The target is a fungal glutathione peroxidase: MSAAKIVEDVIKANVIAVFSKSYCPYCTRVKKALPSLNQSSIKILELDEMSNGSELQNSLAEKTGQRSVPNIFINGTHVGGCDDFFAKQKSGEIEKLLKQ

The starting design is an 80-residue minibinder: SEERERDRRLDVEVLRRAMQRKVRRARERGMDRGELRRLRRKFGEMLRDLARMPGVEEAWDEIMEEYRKAMRQAERLAAR

Modelled complex:
Amino acid sequence: MSAAKIVEDVIKANVIAVFSKSYCPYCTRVKKALPSLNQSSIKILELDEMSNGSELQNSLAEKTGQRSVPNIFINGTHVGGCDDFFAKQKSGEIEKLLKQ
Amino acid sequence: SEERERDRRLDVEVLRRAMQRKVRRARERGMDRGELRRLRRKFGEMLRDLARMPGVEEAWDEIMEEYRKAMRQAERLAAR
Repeated sequence: MSAAKIVEDVIKANVIAVFSKSYCPYCTRVKKALPSLNQSSIKILELDEMSNGSELQNSLAEKTGQRSVPNIFINGTHVGGCDDFFAKQKSGEIEKLLKQ
Repeated sequence: SEERERDRRLDVEVLRRAMQRKVRRARERGMDRGELRRLRRKFGEMLRDLARMPGVEEAWDEIMEEYRKAMRQAERLAAR
């Protein structure tokens, strides 16, 4: 299965999908905030612990223009990275995306 | 702020644990010269990623110290 297909499937199958690296401080910050959203459908992929992690990261860059992690999707919509997530949480946009 | 600074220190602890996990997993596979080379490449990729992250430069010396500790451990394991 191609990296692009895997990325698309993960995004489609989950309310929240986070493409992450286990050593990344910004990824950890986002992951710590996820429980407060009260969603049971959260998928986190630690790309540095996966054999196909760099291919998935390349596919994300092609799909979104963002290579950096965390790379966050909610109900199929690309949220962005750590700063984008918290700015959108503050503005109420995360809540709107979750209602979809 | 103090809250953000505390979170950054906690992130360095998460980083430390991630490095130690990689060493431990390499040991479990049998730390030979090939596995040590693979581990060194993975840590190199990690350091390049971290170096590009905004706001990590203040912790860079601590990150490098944890990296050196992890690599010394891996090298000792490979030396028989």

The site centers on a target loop, K21, S22, Y23 and C24, and the helix that follows it, which presents P25, Y26, T28, R29 and K32. Another target helix adds an acidic edge, D48 and E49. The binder meets this surface with helix 1, helix 2 and the loop after helix 2. All structures and effects on binding described here come from computation, not experiment. Each step makes one mutation in the incumbent, the best design so far, and is judged against it.

## Step 1: D49M

Binder D49, in helix 2, forms a salt bridge with target K21 and both hydrogen-bonds to and rests against target Y23. With methionine here, the design ranks worse, and the starting design remains the incumbent.

The methionine lies against target Y23 and C24 but makes neither polar interaction. Nearby contacts shift, and binder P54 loses its hydrogen bond to target Y26. Nonpolar contact apparently does not repay the loss of the carboxylate.

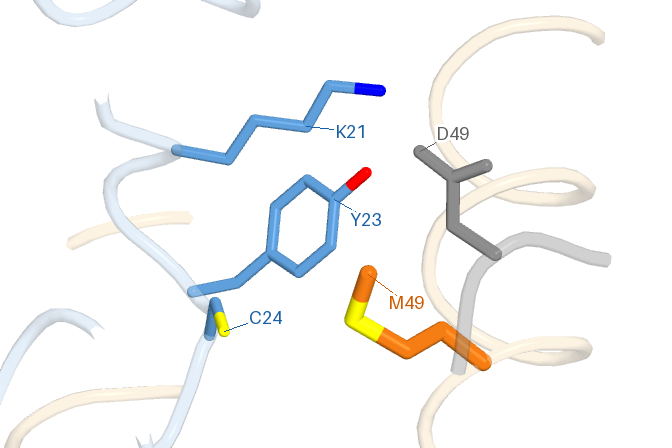
D49M is shown with the old side chain in gray, the new one in orange, and target K21, Y23 and C24 in blue. Throughout, dashed lines are the polar contacts of just the one model drawn; the text follows the consensus of the predictions, so the two can differ.

## Step 2: P54L

Binder P54 sits in the loop after helix 2, where its backbone hydrogen-bonds to target Y26. The leucine variant is far less likely to bind, by the model, and is set aside.

No reliable bound arrangement emerges, so there are no new contacts to read. Proline restricts backbone rotation, and one plausible inference is that it holds the loop in the shape that meets the target.

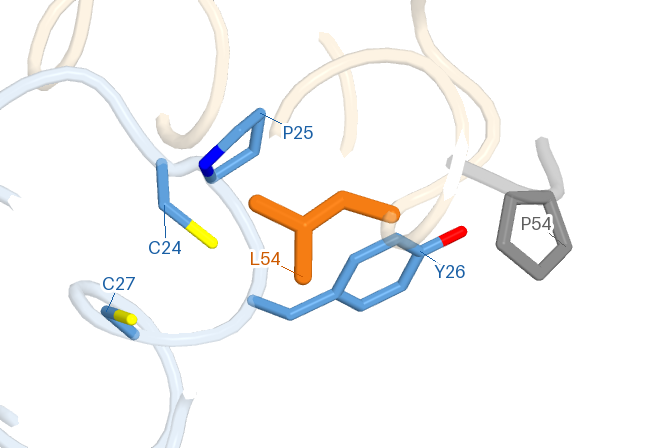
P54L is laid onto the incumbent's pose, beside target C24, P25, Y26 and C27.

## Step 3: D7E

Binder D7, early in helix 1, has no lasting contact with the target. Lengthening it to glutamate gives a design that ranks better and becomes the incumbent.

E7 just grazes target R29. The extra methylene may bring the negative charge nearer to that arginine, and glutamate generally suits a helix better than aspartate does. So faint a contact cannot settle which effect matters.

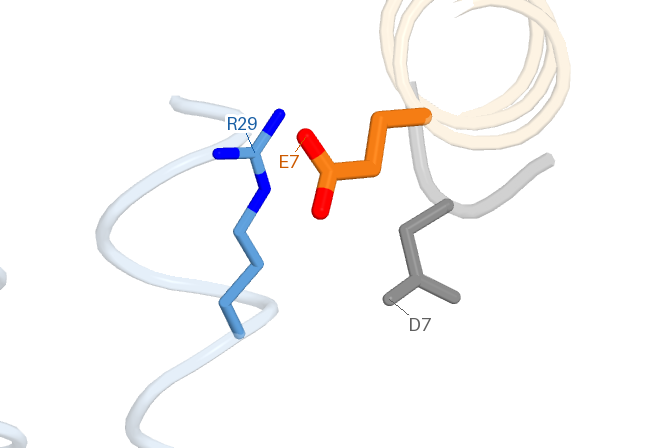
D7E is shown with target R29.

## Step 4: P54N

Asparagine, small and polar, replaces the binder proline whose backbone bonds to target Y26. Predicted binding is far weaker, and P54 stays.

The model cannot place this variant on the target with confidence. Asparagine is common in turns, but it is much more flexible than proline and probably leaves the loop less organized.

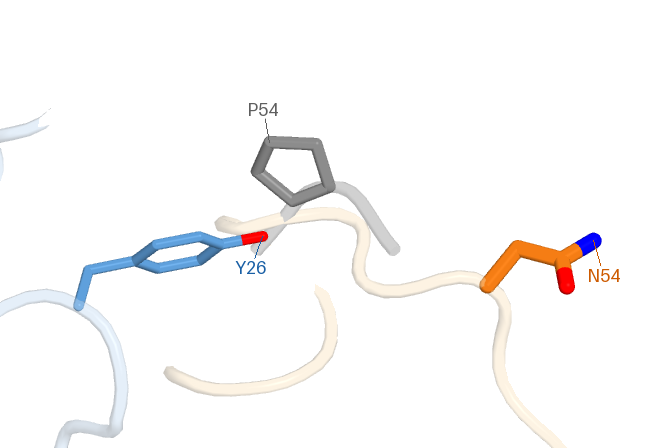
P54N is superimposed on the incumbent's pose, near target Y26.

## Step 5: R25P

In the incumbent, R25 of binder helix 1 forms a salt bridge with target E49. Proline in its place ranks worse and is not kept.

The new residue has no steady partner on the target, although binder V14 gains contact with target Y23. Loss of the charge pair is the simplest explanation. Proline may also strain the helix, since it lacks the amide hydrogen that helical bonding uses.

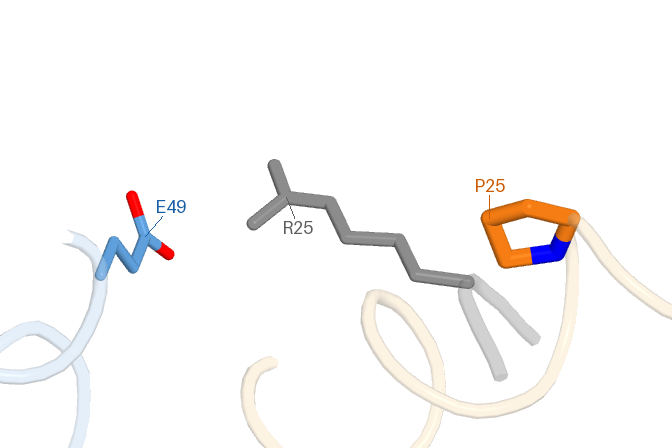
R25P is shown with target E49.

## Step 6: P54V

Valine offers a compact, branched side chain at binder position 54, the site of the backbone hydrogen bond to target Y26. The variant ranks far worse, leaving the incumbent in place.

Its position on the target is uncertain. Valine is close to proline in size and is also nonpolar, which suggests that those properties are not enough without the ring.

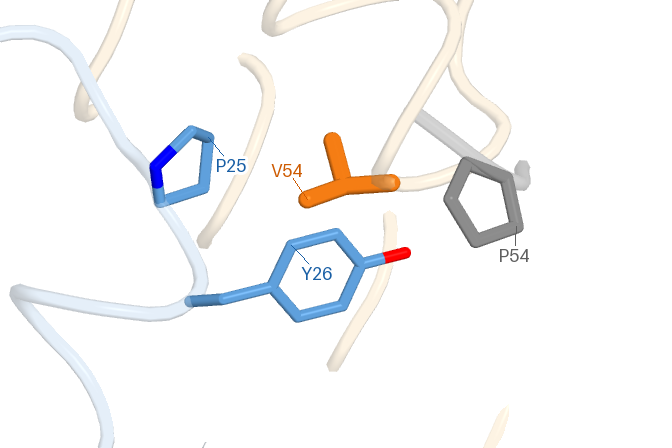
P54V is laid onto the incumbent's pose, with target P25 and Y26.

## Step 7: D49A

This mutation removes the binder carboxylate that pairs with target K21 and hydrogen-bonds to target Y23. By the model, the result is far less likely to bind, so D49 is retained.

Alanine still touches target Y23, but the polar links are gone. Binder D11 also loses its contact with target P25 and a salt bridge to target R29, and binder P54 loses its bond to target Y26. The spread of these losses suggests that the aspartate helps seat the whole binder.

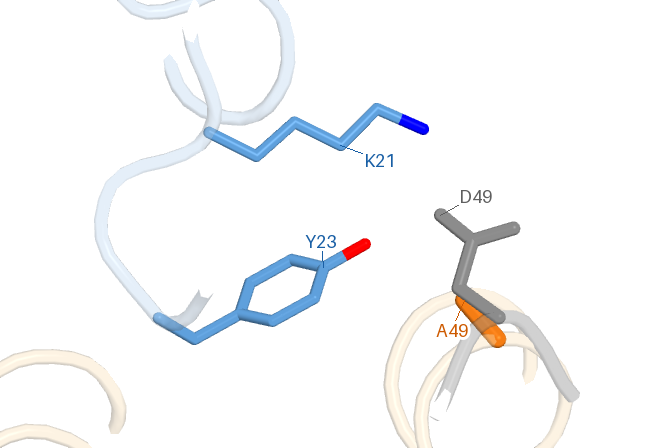
D49A is shown with target K21 and Y23.

## Step 8: P54A

Binder P54, bonded through its backbone to target Y26, is trimmed to alanine. The design is predicted to bind far more weakly and is dropped.

Again the model finds no dependable complex. A methyl group is unlikely to clash, so crowding is a poor explanation. The feature that leucine, asparagine, valine and alanine all lack is proline's backbone constraint, which makes it the likely requirement.

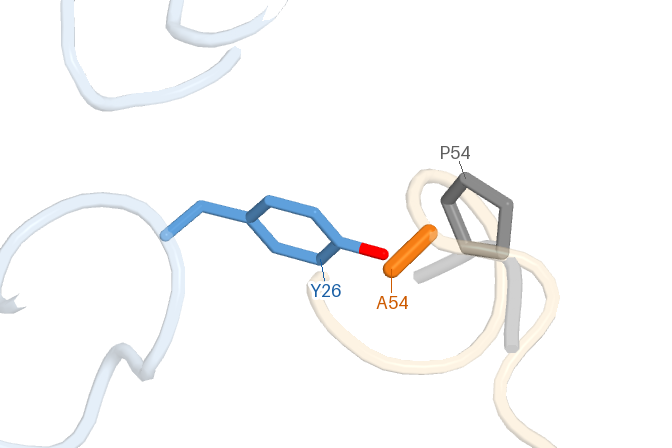
P54A is shown with target Y26.

## Step 9: D49Q

Glutamine puts a longer, neutral amide where binder D49 engages target K21 and Y23. This variant ranks far worse, and the incumbent stands.

No binding geometry is predicted with confidence. Glutamine can form hydrogen bonds but not a salt bridge, so the outcome is consistent with a need for negative charge. The contacts do not explain why methionine, also neutral, costs less.

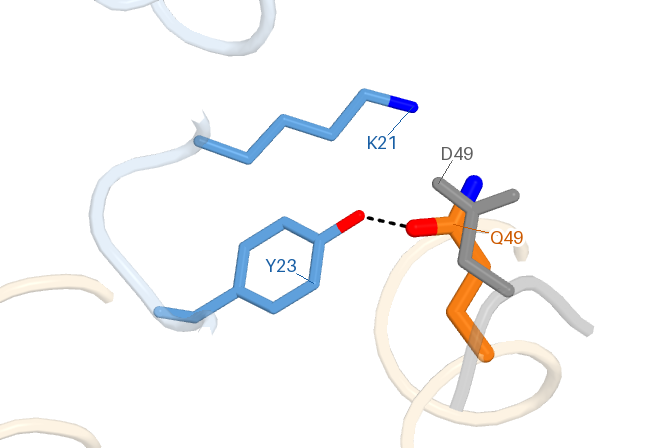
D49Q is shown with target K21 and Y23.

## Step 10: L50G

L50, in binder helix 2, leans against target Y23. Removing its side chain makes the design far less likely to bind, by the model, and the leucine stays.

The glycine variant has no trustworthy placement on the target. It probably loses part of the nonpolar surface around the tyrosine, and glycine's flexibility may loosen the helix right beside binder D49.

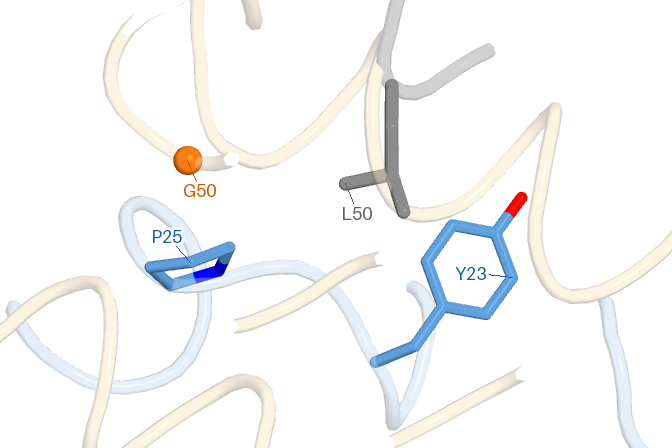
L50G is overlaid on the incumbent's pose, with target Y23 and P25.

## Step 11: E45A

Binder E45, in helix 2, only brushes target Y23. With alanine there the design ranks about the same, and the mutation is not carried forward.

A45 makes no persistent contact with the target. The position seems peripheral: unlike binder D49, a helical turn away, it can give up its carboxylate at no evident cost.

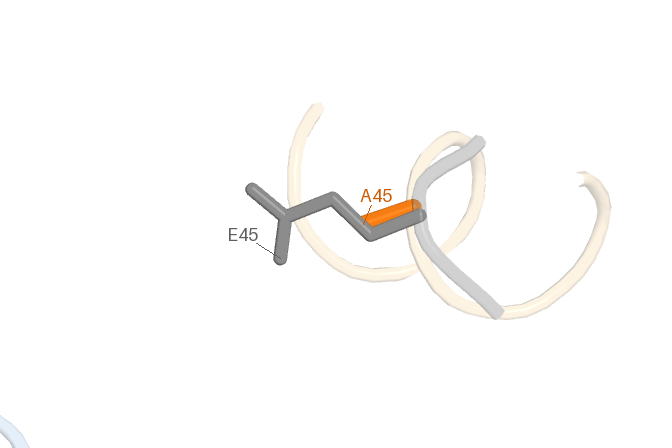
E45A is shown, with no target residue near enough to draw.

## Step 12: R25Y

Tyrosine replaces binder R25, the arginine paired with target E49. The model predicts weaker binding, so arginine is kept.

The aromatic ring finds no stable contact on the target. Tyrosine fits a helix much more readily than proline, yet both rank below arginine here. Their shared loss of the salt bridge is therefore the likely cause.

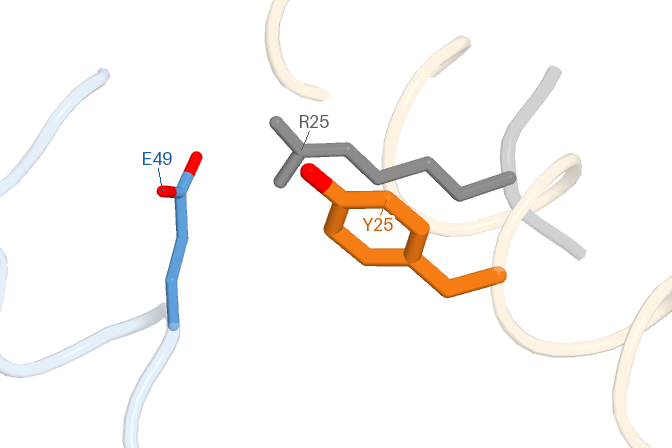
R25Y is shown with target E49.

## Step 13: D49E

Glutamate keeps the charge of binder D49, the partner of target K21 and Y23, and adds a methylene. The design ranks worse and does not displace the incumbent.

The salt bridge, the hydrogen bond and the contact with the tyrosine all survive, and the longer chain also lies along target K21. These contacts alone do not account for the decline. Perhaps glutamate must adopt a less favorable conformation to put its carboxylate where aspartate holds it naturally.

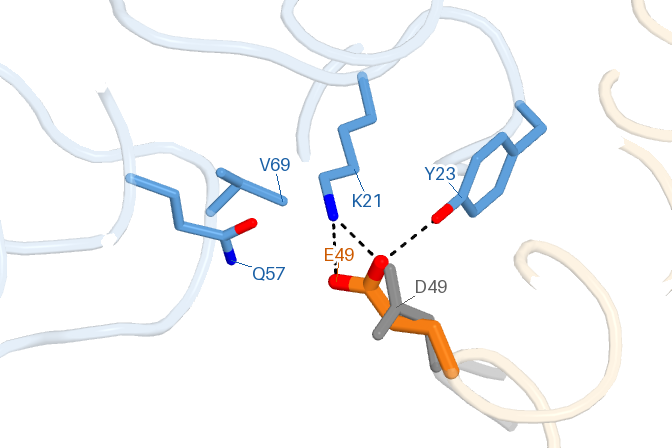
D49E is shown with target K21, Y23, Q57 and V69.

## Step 14: R21K

In the incumbent, R21 of binder helix 1 makes only glancing contact with target S22 and E49. Exchanging it for lysine leaves predicted binding essentially unchanged, and the arginine remains.

The lysine forms a salt bridge with target E49. Either cation seems adequate near this acidic edge, and a more distinct salt bridge need not bring a better rank.

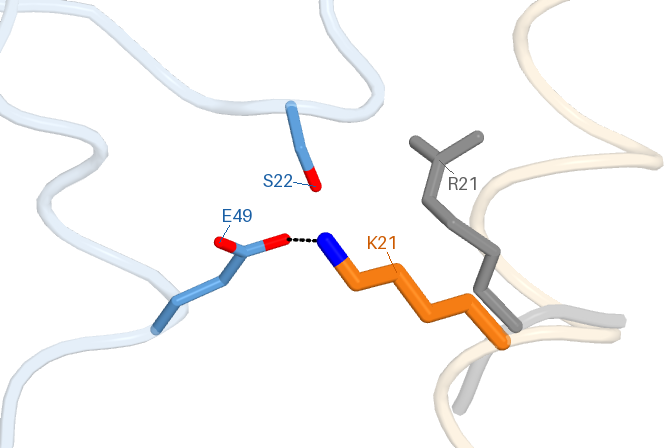
Binder mutation R21K is shown with target S22 and E49.

## Step 15: M46G

Binder M46 reaches from helix 2 to press against target Y23. The glycine variant ranks far worse and is discarded.

Only a trace of the contact with the tyrosine remains. As at binder position 50, the likely cost is lost nonpolar cover for the ring, possibly together with a less stable helix. A glycine mutation cannot separate the two.

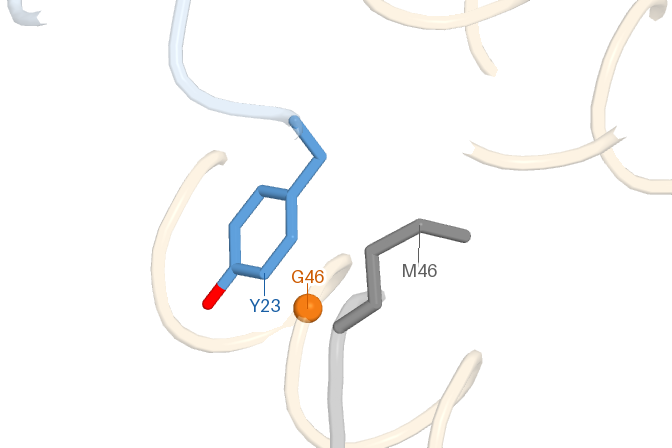
M46G is shown with target Y23.

## Step 16: L15R

Binder L15 meets target Y23 from helix 1. With arginine in its place, the design is predicted to bind far more weakly, and leucine is retained.

The arginine touches target Y23 and P25 and hydrogen-bonds to the backbone of that tyrosine. Elsewhere, binder V14 shifts from target T28 to Y23, binder D11 loses its salt bridge with target R29, and binder M53 parts from target Y26. Fitting a long, charged group into nonpolar surroundings probably costs more than its new contacts return.

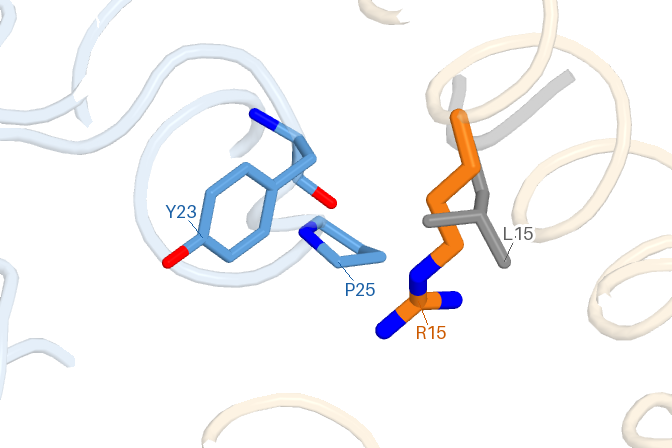
L15R is shown with target Y23 and P25.

## Step 17: L10F

L10, in binder helix 1, makes marginal contact with target K32. Phenylalanine here is more likely to bind, by the model, and the variant becomes the incumbent, carrying D7E and L10F.

The ring settles against target P25 and Y26. Binder V14 gains contact with target Y23 and P25, and the backbone of binder E7 hydrogen-bonds to target R29, while binder D11 loses its salt bridge to that arginine. Aromatic rings associate well with proline and tyrosine, so a broader nonpolar interface is the probable benefit.

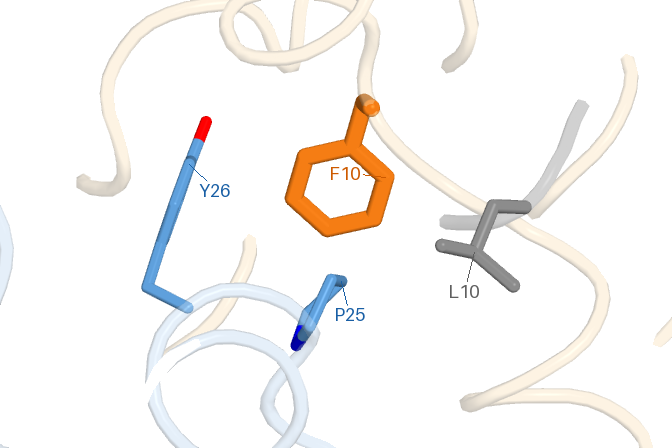
L10F is shown with target P25 and Y26, the earlier binder laid onto the new pose.

## Step 18: D11I

Binder D11, in helix 1, lies against target P25 and now has no salt bridge to the target. Changing it to isoleucine gives tighter predicted binding, and D11I joins D7E and L10F in the incumbent.

I11 keeps the contact with target P25. Binder F10 leaves target Y26 for T28 and R29, binder A18 gains contact with target S22, and the backbone bond from binder E7 to target R29 disappears. A hydrocarbon side chain probably suits the proline ring better than a carboxylate, which pays a price for shedding water, although the neighboring adjustments may contribute too.

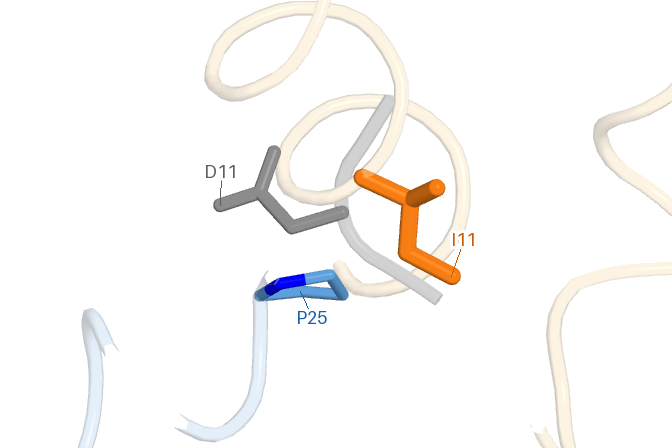
D11I is shown with target P25.

## Step 19: G34A

Binder G34, in helix 2, has no regular contact with the target. The alanine variant ranks about level with the incumbent and is not adopted.

A34 is likewise clear of the target. Alanine usually favors a helix more than glycine does, but any such gain does not register here.

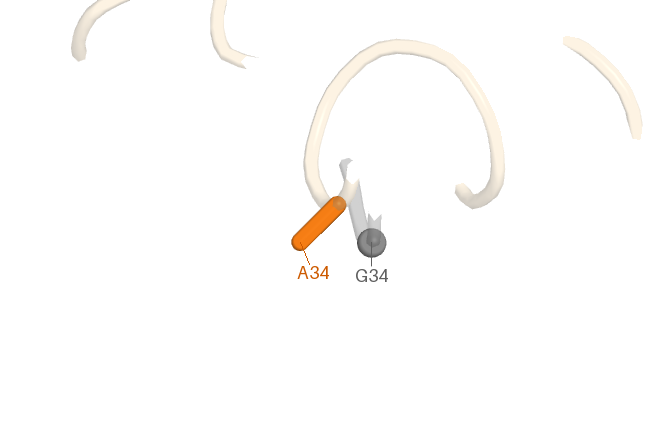
G34A is shown, with no target residue close enough to appear.

## The resulting design

The best design overall carries D7E, L10F and D11I: SEERERERRFIVEVLRRAMQRKVRRARERGMDRGELRRLRRKFGEMLRDLARMPGVEEAWDEIMEEYRKAMRQAERLAAR

It ranks far better than the starting design, and its interface is predicted with confidence.

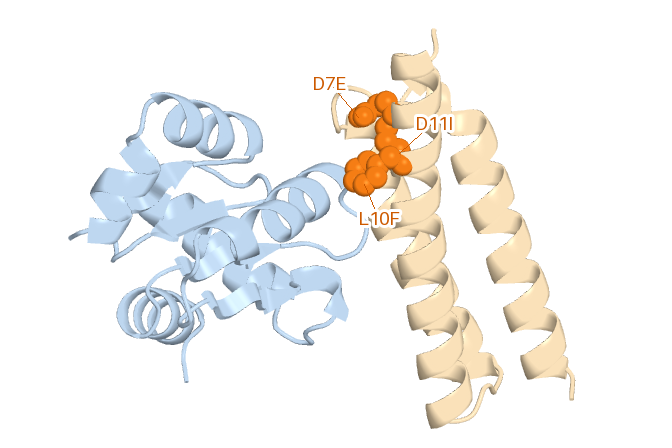
The final complex is shown with the target in pale blue, the binder in pale orange, and the side chains changed by D7E, L10F and D11I as orange spheres.

## What the target wants from a binder

The predictions favor a nonpolar cradle for target Y23, formed in the final design by binder V14, A18, M46 and L50. Beside it they favor aspartate at binder position 49, which links target K21 and Y23 and outranks even glutamate. In the binder loop, M53 covers target C24, and proline is strongly preferred at position 54, whose backbone bonds to target Y26.

Around target P25, the model prefers an aromatic ring at binder position 10 and, with that ring present, a branched hydrocarbon at 11. Complementary charges suit the edges. Binder E7 ends up in a salt bridge with target R29, binder K22 pairs with target D48, and binder R21 and R25 pair with target E49. Lysine does about as well at binder position 21, and positions 34 and 45 tolerate alanine.

The predictions argue against replacing binder P54 or D49, cutting M46 or L50 back to glycine, or removing the positive charge at 25. They also disfavor arginine in place of binder L15, even though that leucine is not among the steady contacts of the final complex.